Reading a nanobody's interface with ParE

The surface this nanobody covers on the plasmid stabilization protein ParE, from Pseudomonadota, is mostly helical, with a few loop residues near the start of the chain. It mixes hydrophobic side chains with polar and charged ones.

The target sequence is: MSVTVDFTTEAIRDLSAIARYTDDTWGREQAFRYAELLNKRFVDIAEGRLFSKVLFPKYPHVRVCRCEHHYIFFMSPPESRKPVILGVLHERMNLLARLKDRL

The starting nanobody is: EVQLLESGGGEVQPGGSLRLSCAASGFAIFLGTMSWYRQAPGKQREWVSEISLVGRTTYAESVKGRFTISRDNAKNTLYLQMSSLRAEDTAVYYCAKLPKPEGGPRYYHWGQGTLVTVKP

A model of the two together, with the target as the first chain:
């Protein structure tokens, strides 16, 4: 049984921007390598195989884990089918400011 | 695990059109390099088209101007729009995910294929 995650429209935009930035900055090979690492993290999230925590106590359903220089924000809907990726934000961003309109 | 499932094949007259789909699971399609390949009876599998991580598309010369590769990131689906089909386009069409730039076809993830038949 193959399991993966769902993505919000905002999360897809985050990931597309990351792919463009890494390709522009470090080239195609590094962009491909980073994309594969992100894919692995999403599989790990779907299968419950990694450490995650609640970063914002006001939003206890939003969990976070790390992939290199980015934080991946996700939640599990009440029916527990697929986690939903809410955003993928660079560690240097104002995380709460970027996430508020999505939460 | 990575899974790819092609659909949309069928019989078509010369000059006709078909749209092939490839539903992907186990990875985000916009975080991979995706390709279409085809294999005609008695021939080796040949590359048809590719869409890169950043959305750049390339095509084999034999299909350029007639085929369009695209993806729908929200549906996690790869497409091949085929038009002006010819008898030589008859083949089983496969979508593929490239795991790494330096890998050969042995390191690709492959779908099961969908048959396209262009009848005279």
């Amino acid at each position: 049984m193959s399991v993966t995650v769902d993505f919000t429209t905002e999360a897809i935009r985050d990931l597309s921007a990351i792919a463009r930035y890494t390709d522009d900055t470090w080239g195609r090979e590094q962009a491909f390598r980073y994309a594969e690492l992100l894919n692995k993290r999403f599989v790990d999230i779907a299968e419950g195989r990694l450490f995650s925590k609640v970063l914002f106590p006001k939003y206890p359903h939003v969990r976070v884990c790390r992939c290199e220089h980015h934080y991946i924000f996700f939640m599990s809907p009440p029916e527990s089918r697929k986690p939903v990726i809410l955003g993928v934000l660079h560690e240097r961003m104002n995380l709460l400011a970027r996430l508020k309109d999505r939460l | 695990e990575v899974q790819l499932l092609e659909s949309g094949g069928g019989e078509v007259q010369p000059g006709g059109s078909l749209r092939l789909s490839c539903a992907a699971s186990g990875f985000a399609i916009f975080l991979g390099t995706m390709s279409w390949y085809r294999q005609a009876p008695g021939k080796q599998r040949e590359w048809v088209s590719e869409i890169s991580l950043v959305g750049r598309t390339t095509y084999a010369e034999s299909v350029k101007g007639r085929f369009t590769i695209s993806r729908d990131n929200a549906k996690n689906t790869l497409y091949l729009q085929m038009s002006s089909l010819r008898a030589e386009d008859t083949a089983v069409y496969y979508c593929a995910k490239l795991p790494k730039p330096e890998g050969g076809p042995r390191y690709y993830h492959w779908g099961q294929g969908t048959l396209v038949t262009v009848k005279p």

Residues are numbered sequentially along each chain, without an antibody numbering scheme. All structures and binding effects here are computed by a model rather than measured.

Of the binder's three recognition loops, CDR1 lies against target Phe7, Ile12, Leu15, Ala35, Asn39 and Phe42. CDR2 meets target Asp23, Ala31, Phe32 and Ala35, and CDR3 reaches target Glu29, Phe32 and Glu36. Each step makes one mutation in the best binder so far, called the reference.

Would you keep the p.Lys100Arg variant or drop it? Either way, predicted binding hardly shifts, so the reference stays. Lys100 in CDR3 rests against target Phe32, whereas arginine only grazes the ring. Both side chains are long and positive, which may be why the exchange matters little.

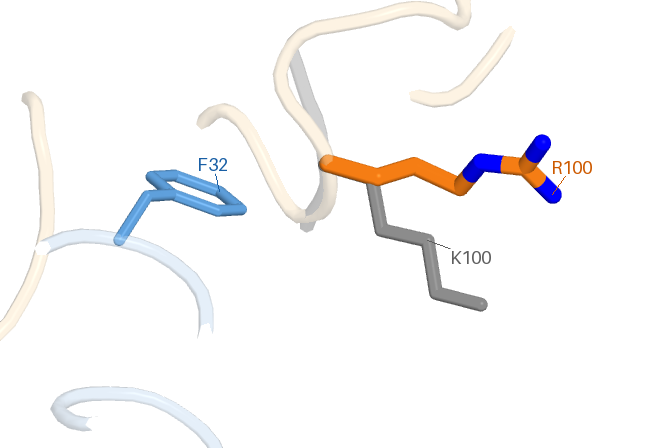
The mutation p.Lys100Arg is shown by target Phe32, with the old side chain gray, the new one orange and the target blue. Dashes in these pictures mark polar contacts in a single prediction; a bond that most other predictions lack is treated as absent in the text.

Does p.Ala28Ser make the binder hold ParE more tightly or more loosely than the reference does? More loosely, the model predicts. Ala28 in CDR1 sits against target Phe7, and its backbone hydrogen-bonds to target Asn39. The serine variant cannot be placed reliably, so it is only an inference that a hydroxyl suits this spot poorly.

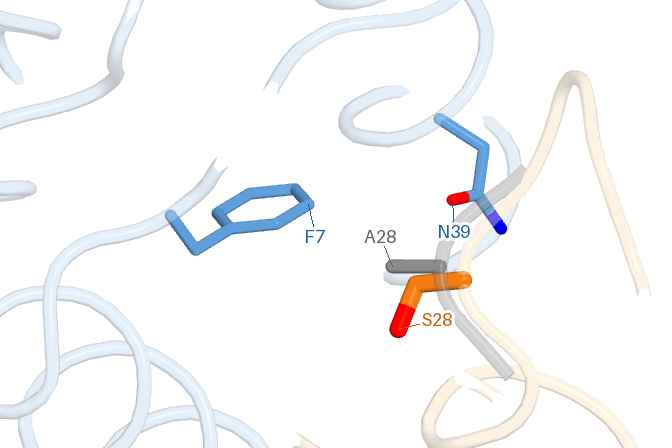
The p.Ala28Ser variant is laid onto the reference pose beside target Phe7 and Asn39.

Does p.Ala28Gln weaken or strengthen binding? It weakens predicted binding, and again the pose is uncertain. A small and a larger polar residue both fall short of alanine, suggesting that a nonpolar methyl group is the better neighbor for target Phe7.

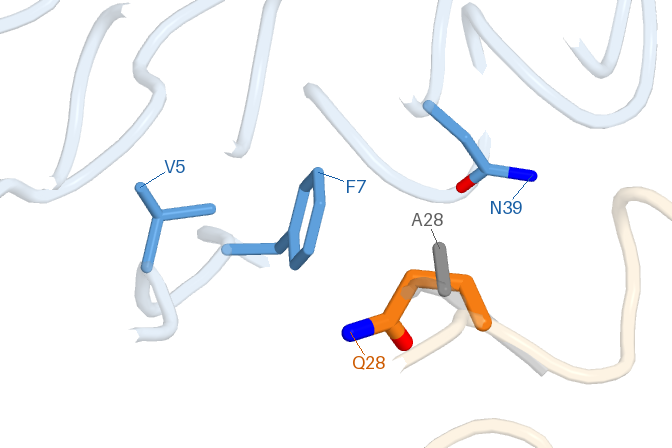
The mutation p.Ala28Gln appears with target Val5, Phe7 and Asn39.

Is binding enhanced by p.Pro101Asp? No, it is predicted to diminish. Pro101 in CDR3 contacts target Glu29 and Phe32, while the variant yields no dependable arrangement. A negative charge close to that glutamate could be repelled, and losing proline's rigidity could also matter.

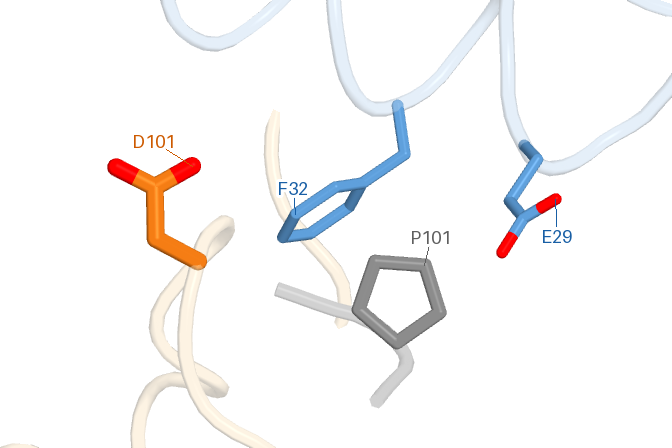
The p.Pro101Asp variant is laid onto the reference pose beside target Glu29 and Phe32.

Is p.Arg56Leu predicted to strengthen or weaken binding? It is predicted to weaken it. Arg56 in CDR2 has no consistent partner on the target in this reference, yet with leucine the binder's placement becomes uncertain. The contacts do not explain the loss.

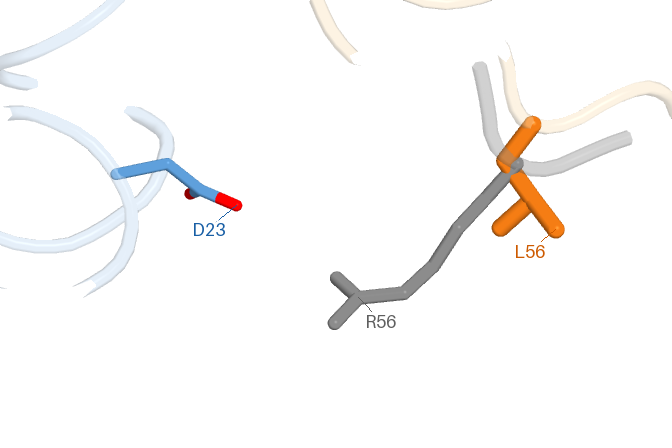
The mutation p.Arg56Leu appears with target Asp23.

Would you keep p.Phe27Val or drop it? Drop it, as computed binding suffers. Phe27 in CDR1 lies against target Asn39, and the valine variant has no trustworthy pose. A short, branched side chain may be unable to fill the space the ring occupies.

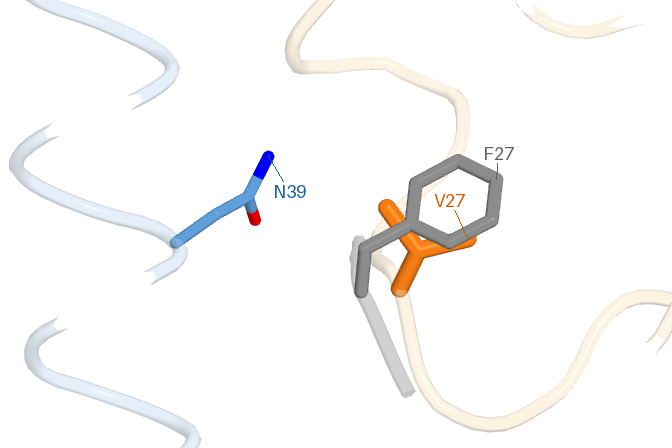
The mutation p.Phe27Val appears with target Asn39.

Does the p.Pro99Ser variant bind more tightly or more loosely than the reference? More tightly, by prediction, and it becomes the new reference. Proline and serine at this CDR3 position both only brush target Phe32 and Glu36, so the differences lie nearby. Binder Lys100 gains a salt bridge to target Glu29, binder Glu102 no longer sits close to that same negative charge, and binder Pro101 leaves target Phe32. Serine's freer backbone may let the loop arrange its charges more favorably.

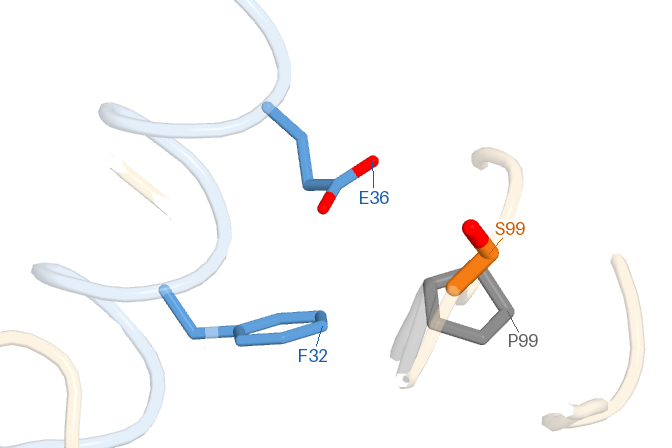
The mutation p.Pro99Ser appears with target Phe32 and Glu36.

Does p.Thr33Ile weaken or strengthen binding? It greatly strengthens predicted binding and is carried forward. Thr33 in CDR1 scarcely reaches target Phe32, but isoleucine settles against it. A larger, wholly nonpolar side chain probably covers the aromatic ring better. The gain comes even though binder Lys100 loses its salt bridge to target Glu29.

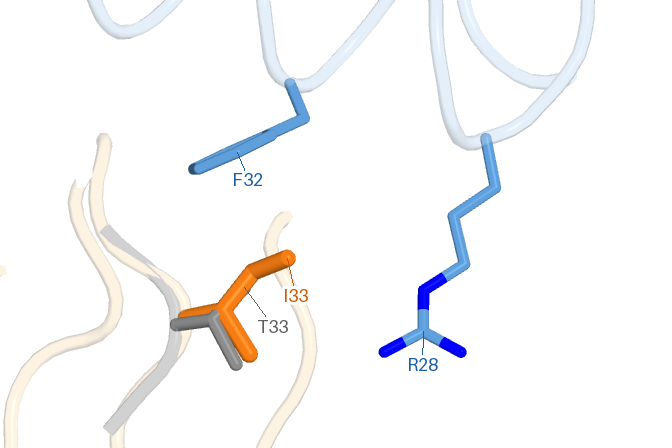
The mutation p.Thr33Ile appears with target Arg28 and Phe32.

Is binding enhanced by p.Phe30Val? Yes, modelled binding is enhanced, and the mutation joins the reference. Phe30 in CDR1 contacts target Phe7, Ile12 and Leu15, whereas valine meets target Leu15 and Ser16. Next door, binder Leu31 trades target Phe42 for Leu38, and a salt bridge between binder Glu50 and target Arg28 disappears. The smaller residue may let the loop seat better against the helices.

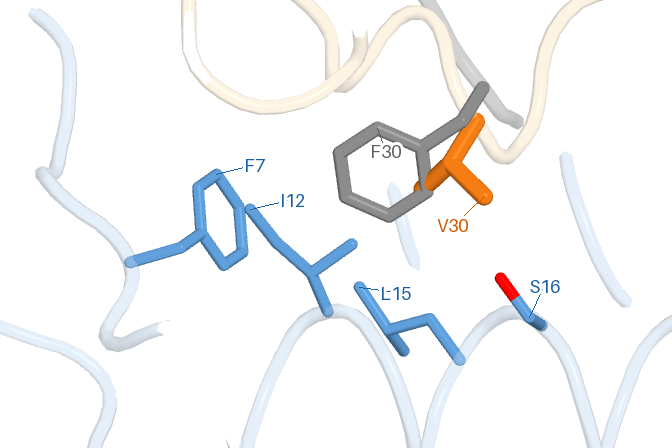
The mutation p.Phe30Val appears with target Phe7, Ile12, Leu15 and Ser16.

Is p.Val54Tyr predicted to strengthen or weaken binding? It is predicted to weaken it sharply. Val54 in CDR2 nestles against target Arg20 and Asp23. Tyrosine keeps only the aspartate contact, while binder Asn73 comes to touch target Ile12. The bulky ring may fit poorly against this stretch of helix.

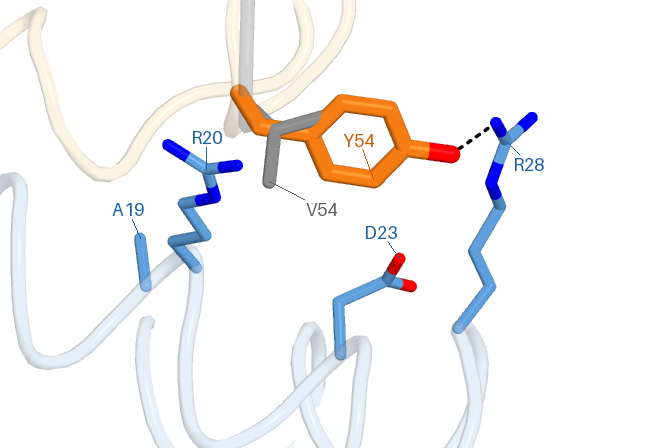
The mutation p.Val54Tyr appears with target Ala19, Arg20, Asp23 and Arg28.

Would you keep p.Leu31Asp or drop it? Drop it, because predicted binding suffers badly. Leu31 in CDR1 tucks among target Leu15, Ala35, Leu38 and Asn39, with its backbone hydrogen-bonded to that asparagine. No reliable pose emerges with aspartate. Burying a charge in this largely hydrophobic patch would probably be costly.

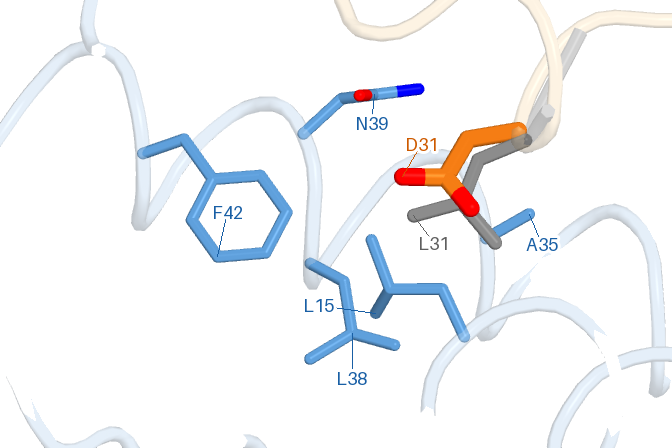
The p.Leu31Asp variant is laid onto the reference pose among target Leu15, Ala35, Leu38, Asn39 and Phe42.

Does the p.Phe27Leu variant hold the target more tightly or more loosely than the reference? More loosely, according to the model. Where phenylalanine rests on target Asn39, leucine only skims target Phe7 and Asn39, and binder Ala28 loses its backbone hydrogen bond to the latter. Together with the valine result, this suggests that the ring helps hold CDR1 in position.

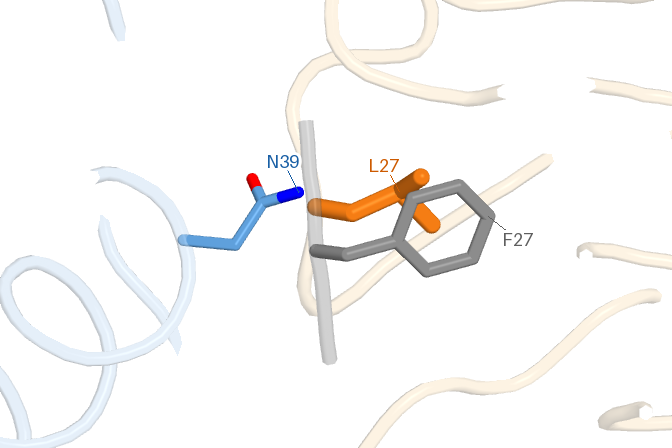
The mutation p.Phe27Leu appears with target Asn39.

Does p.Arg106His weaken or strengthen binding? Neither, as predicted binding is about steady, and the reference keeps arginine. Arg106 in CDR3 forms a salt bridge with target Glu29 and leans on target Phe32. Histidine keeps the ring contact and hydrogen-bonds to the glutamate, which may be an adequate substitute. Target Arg28 also regains its salt bridge with binder Glu50 and is no longer near the positive binder Arg56, without a clear net benefit.

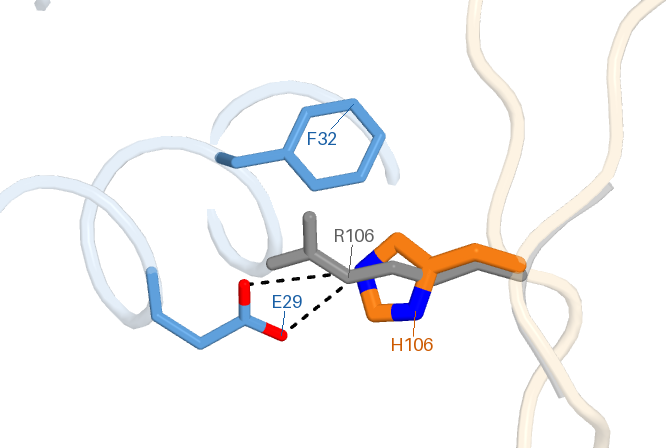
The mutation p.Arg106His appears with target Glu29 and Phe32.

Is binding enhanced by p.Leu31Thr? No, computed binding is greatly diminished. Threonine keeps the contact with target Leu15 and the backbone bond to target Asn39, and even adds a hydrogen bond to that asparagine. However, it loses leucine's packing against target Ala35, Leu38 and Asn39. The pose shifts, and the backbone bonds from binder Glu1 to target Ser2 and from binder Ala28 to target Asn39 break. As with aspartate, polarity seems a poor replacement for hydrophobic bulk here.

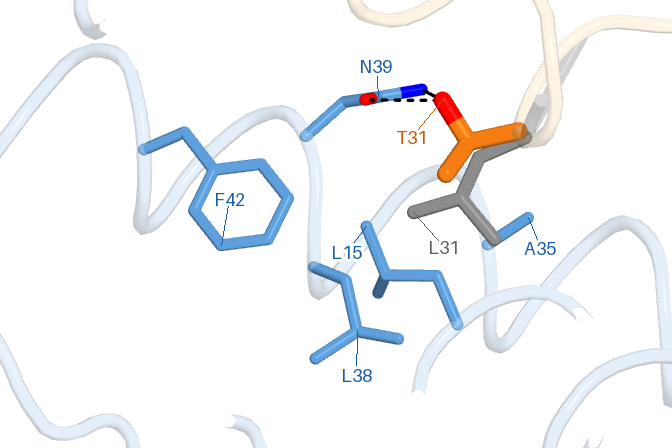
The mutation p.Leu31Thr appears with target Leu15, Ala35, Leu38, Asn39 and Phe42.

Is p.Leu98Phe predicted to strengthen or weaken binding? It is predicted to weaken it. Both residues at this CDR3 position press against target Phe32, so the contacts leave the difference unexplained. The larger, stiffer ring may simply fit less well.

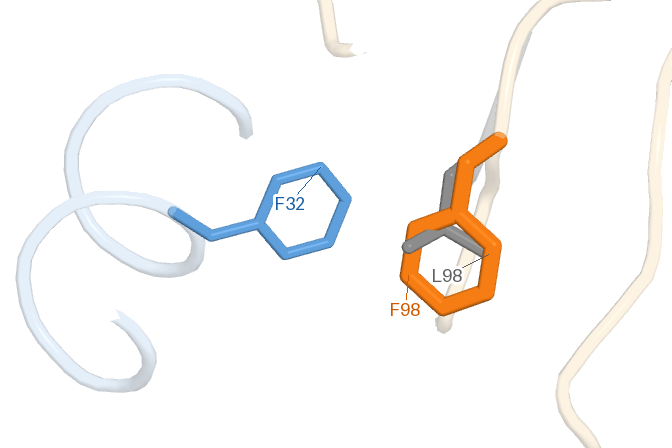
The mutation p.Leu98Phe appears with target Phe32.

Would you keep p.Val30Ile or drop it? Drop it, since binding is expected to suffer. Isoleucine meets target Leu15 and Ser16 just as valine does, and binder Leu31 regains target Phe42. That contact is also present with binder Phe30, hinting that both larger residues seat CDR1 a little differently and less favorably.

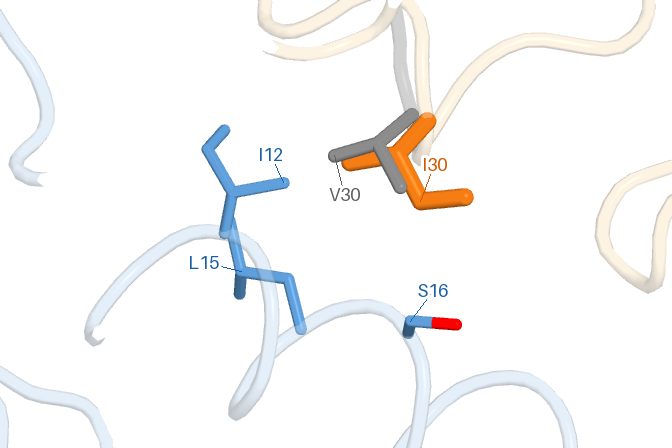
The mutation p.Val30Ile appears with target Ile12, Leu15 and Ser16.

The best design in the series carries p.Pro99Ser, p.Thr33Ile and p.Phe30Val. It is predicted to bind far better than the starting nanobody, and its interface is modelled with confidence.

Its sequence is: EVQLLESGGGEVQPGGSLRLSCAASGFAIVLGIMSWYRQAPGKQREWVSEISLVGRTTYAESVKGRFTISRDNAKNTLYLQMSSLRAEDTAVYYCAKLSKPEGGPRYYHWGQGTLVTVKP

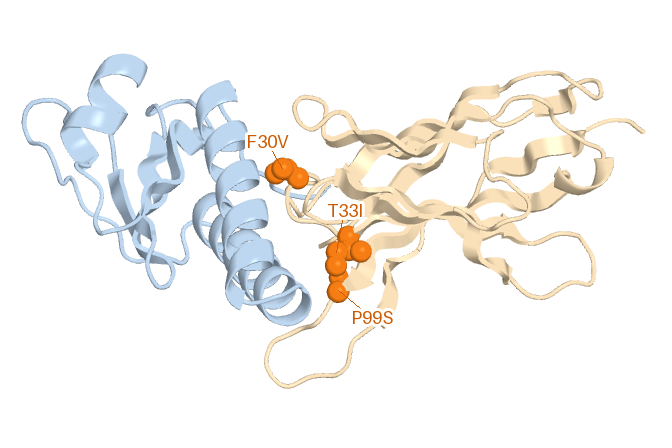
The whole final complex shows ParE in pale blue and the binder in pale orange, with the side chains of binder Val30, Ile33 and Ser99 as orange spheres.

Against this target, the predictions favor nonpolar side chains of well-matched size. In the binder's CDR1, that means Leu31 in the patch formed by target Leu15, Ala35 and Leu38, a compact Val30 beside it, and Ile33 against target Phe32. They also favor an aromatic Phe27 and a small Ala28 in the binder, with the backbones of positions 28 and 31 bonded to target Asn39.

Binder Leu53, Leu98, Lys100 and Arg106 complete the cover around target Phe32, while binder Lys97 and Arg106 pair with target Glu36 and Glu29, respectively. The predictions prefer serine to proline at binder position 99 and tolerate arginine at 100 or histidine at 106. They disfavor polar or charged replacements at 28 and 31, an acid at 101, smaller aliphatic residues at 27, leucine in place of Arg56, and extra bulk at 30, 54 and 98.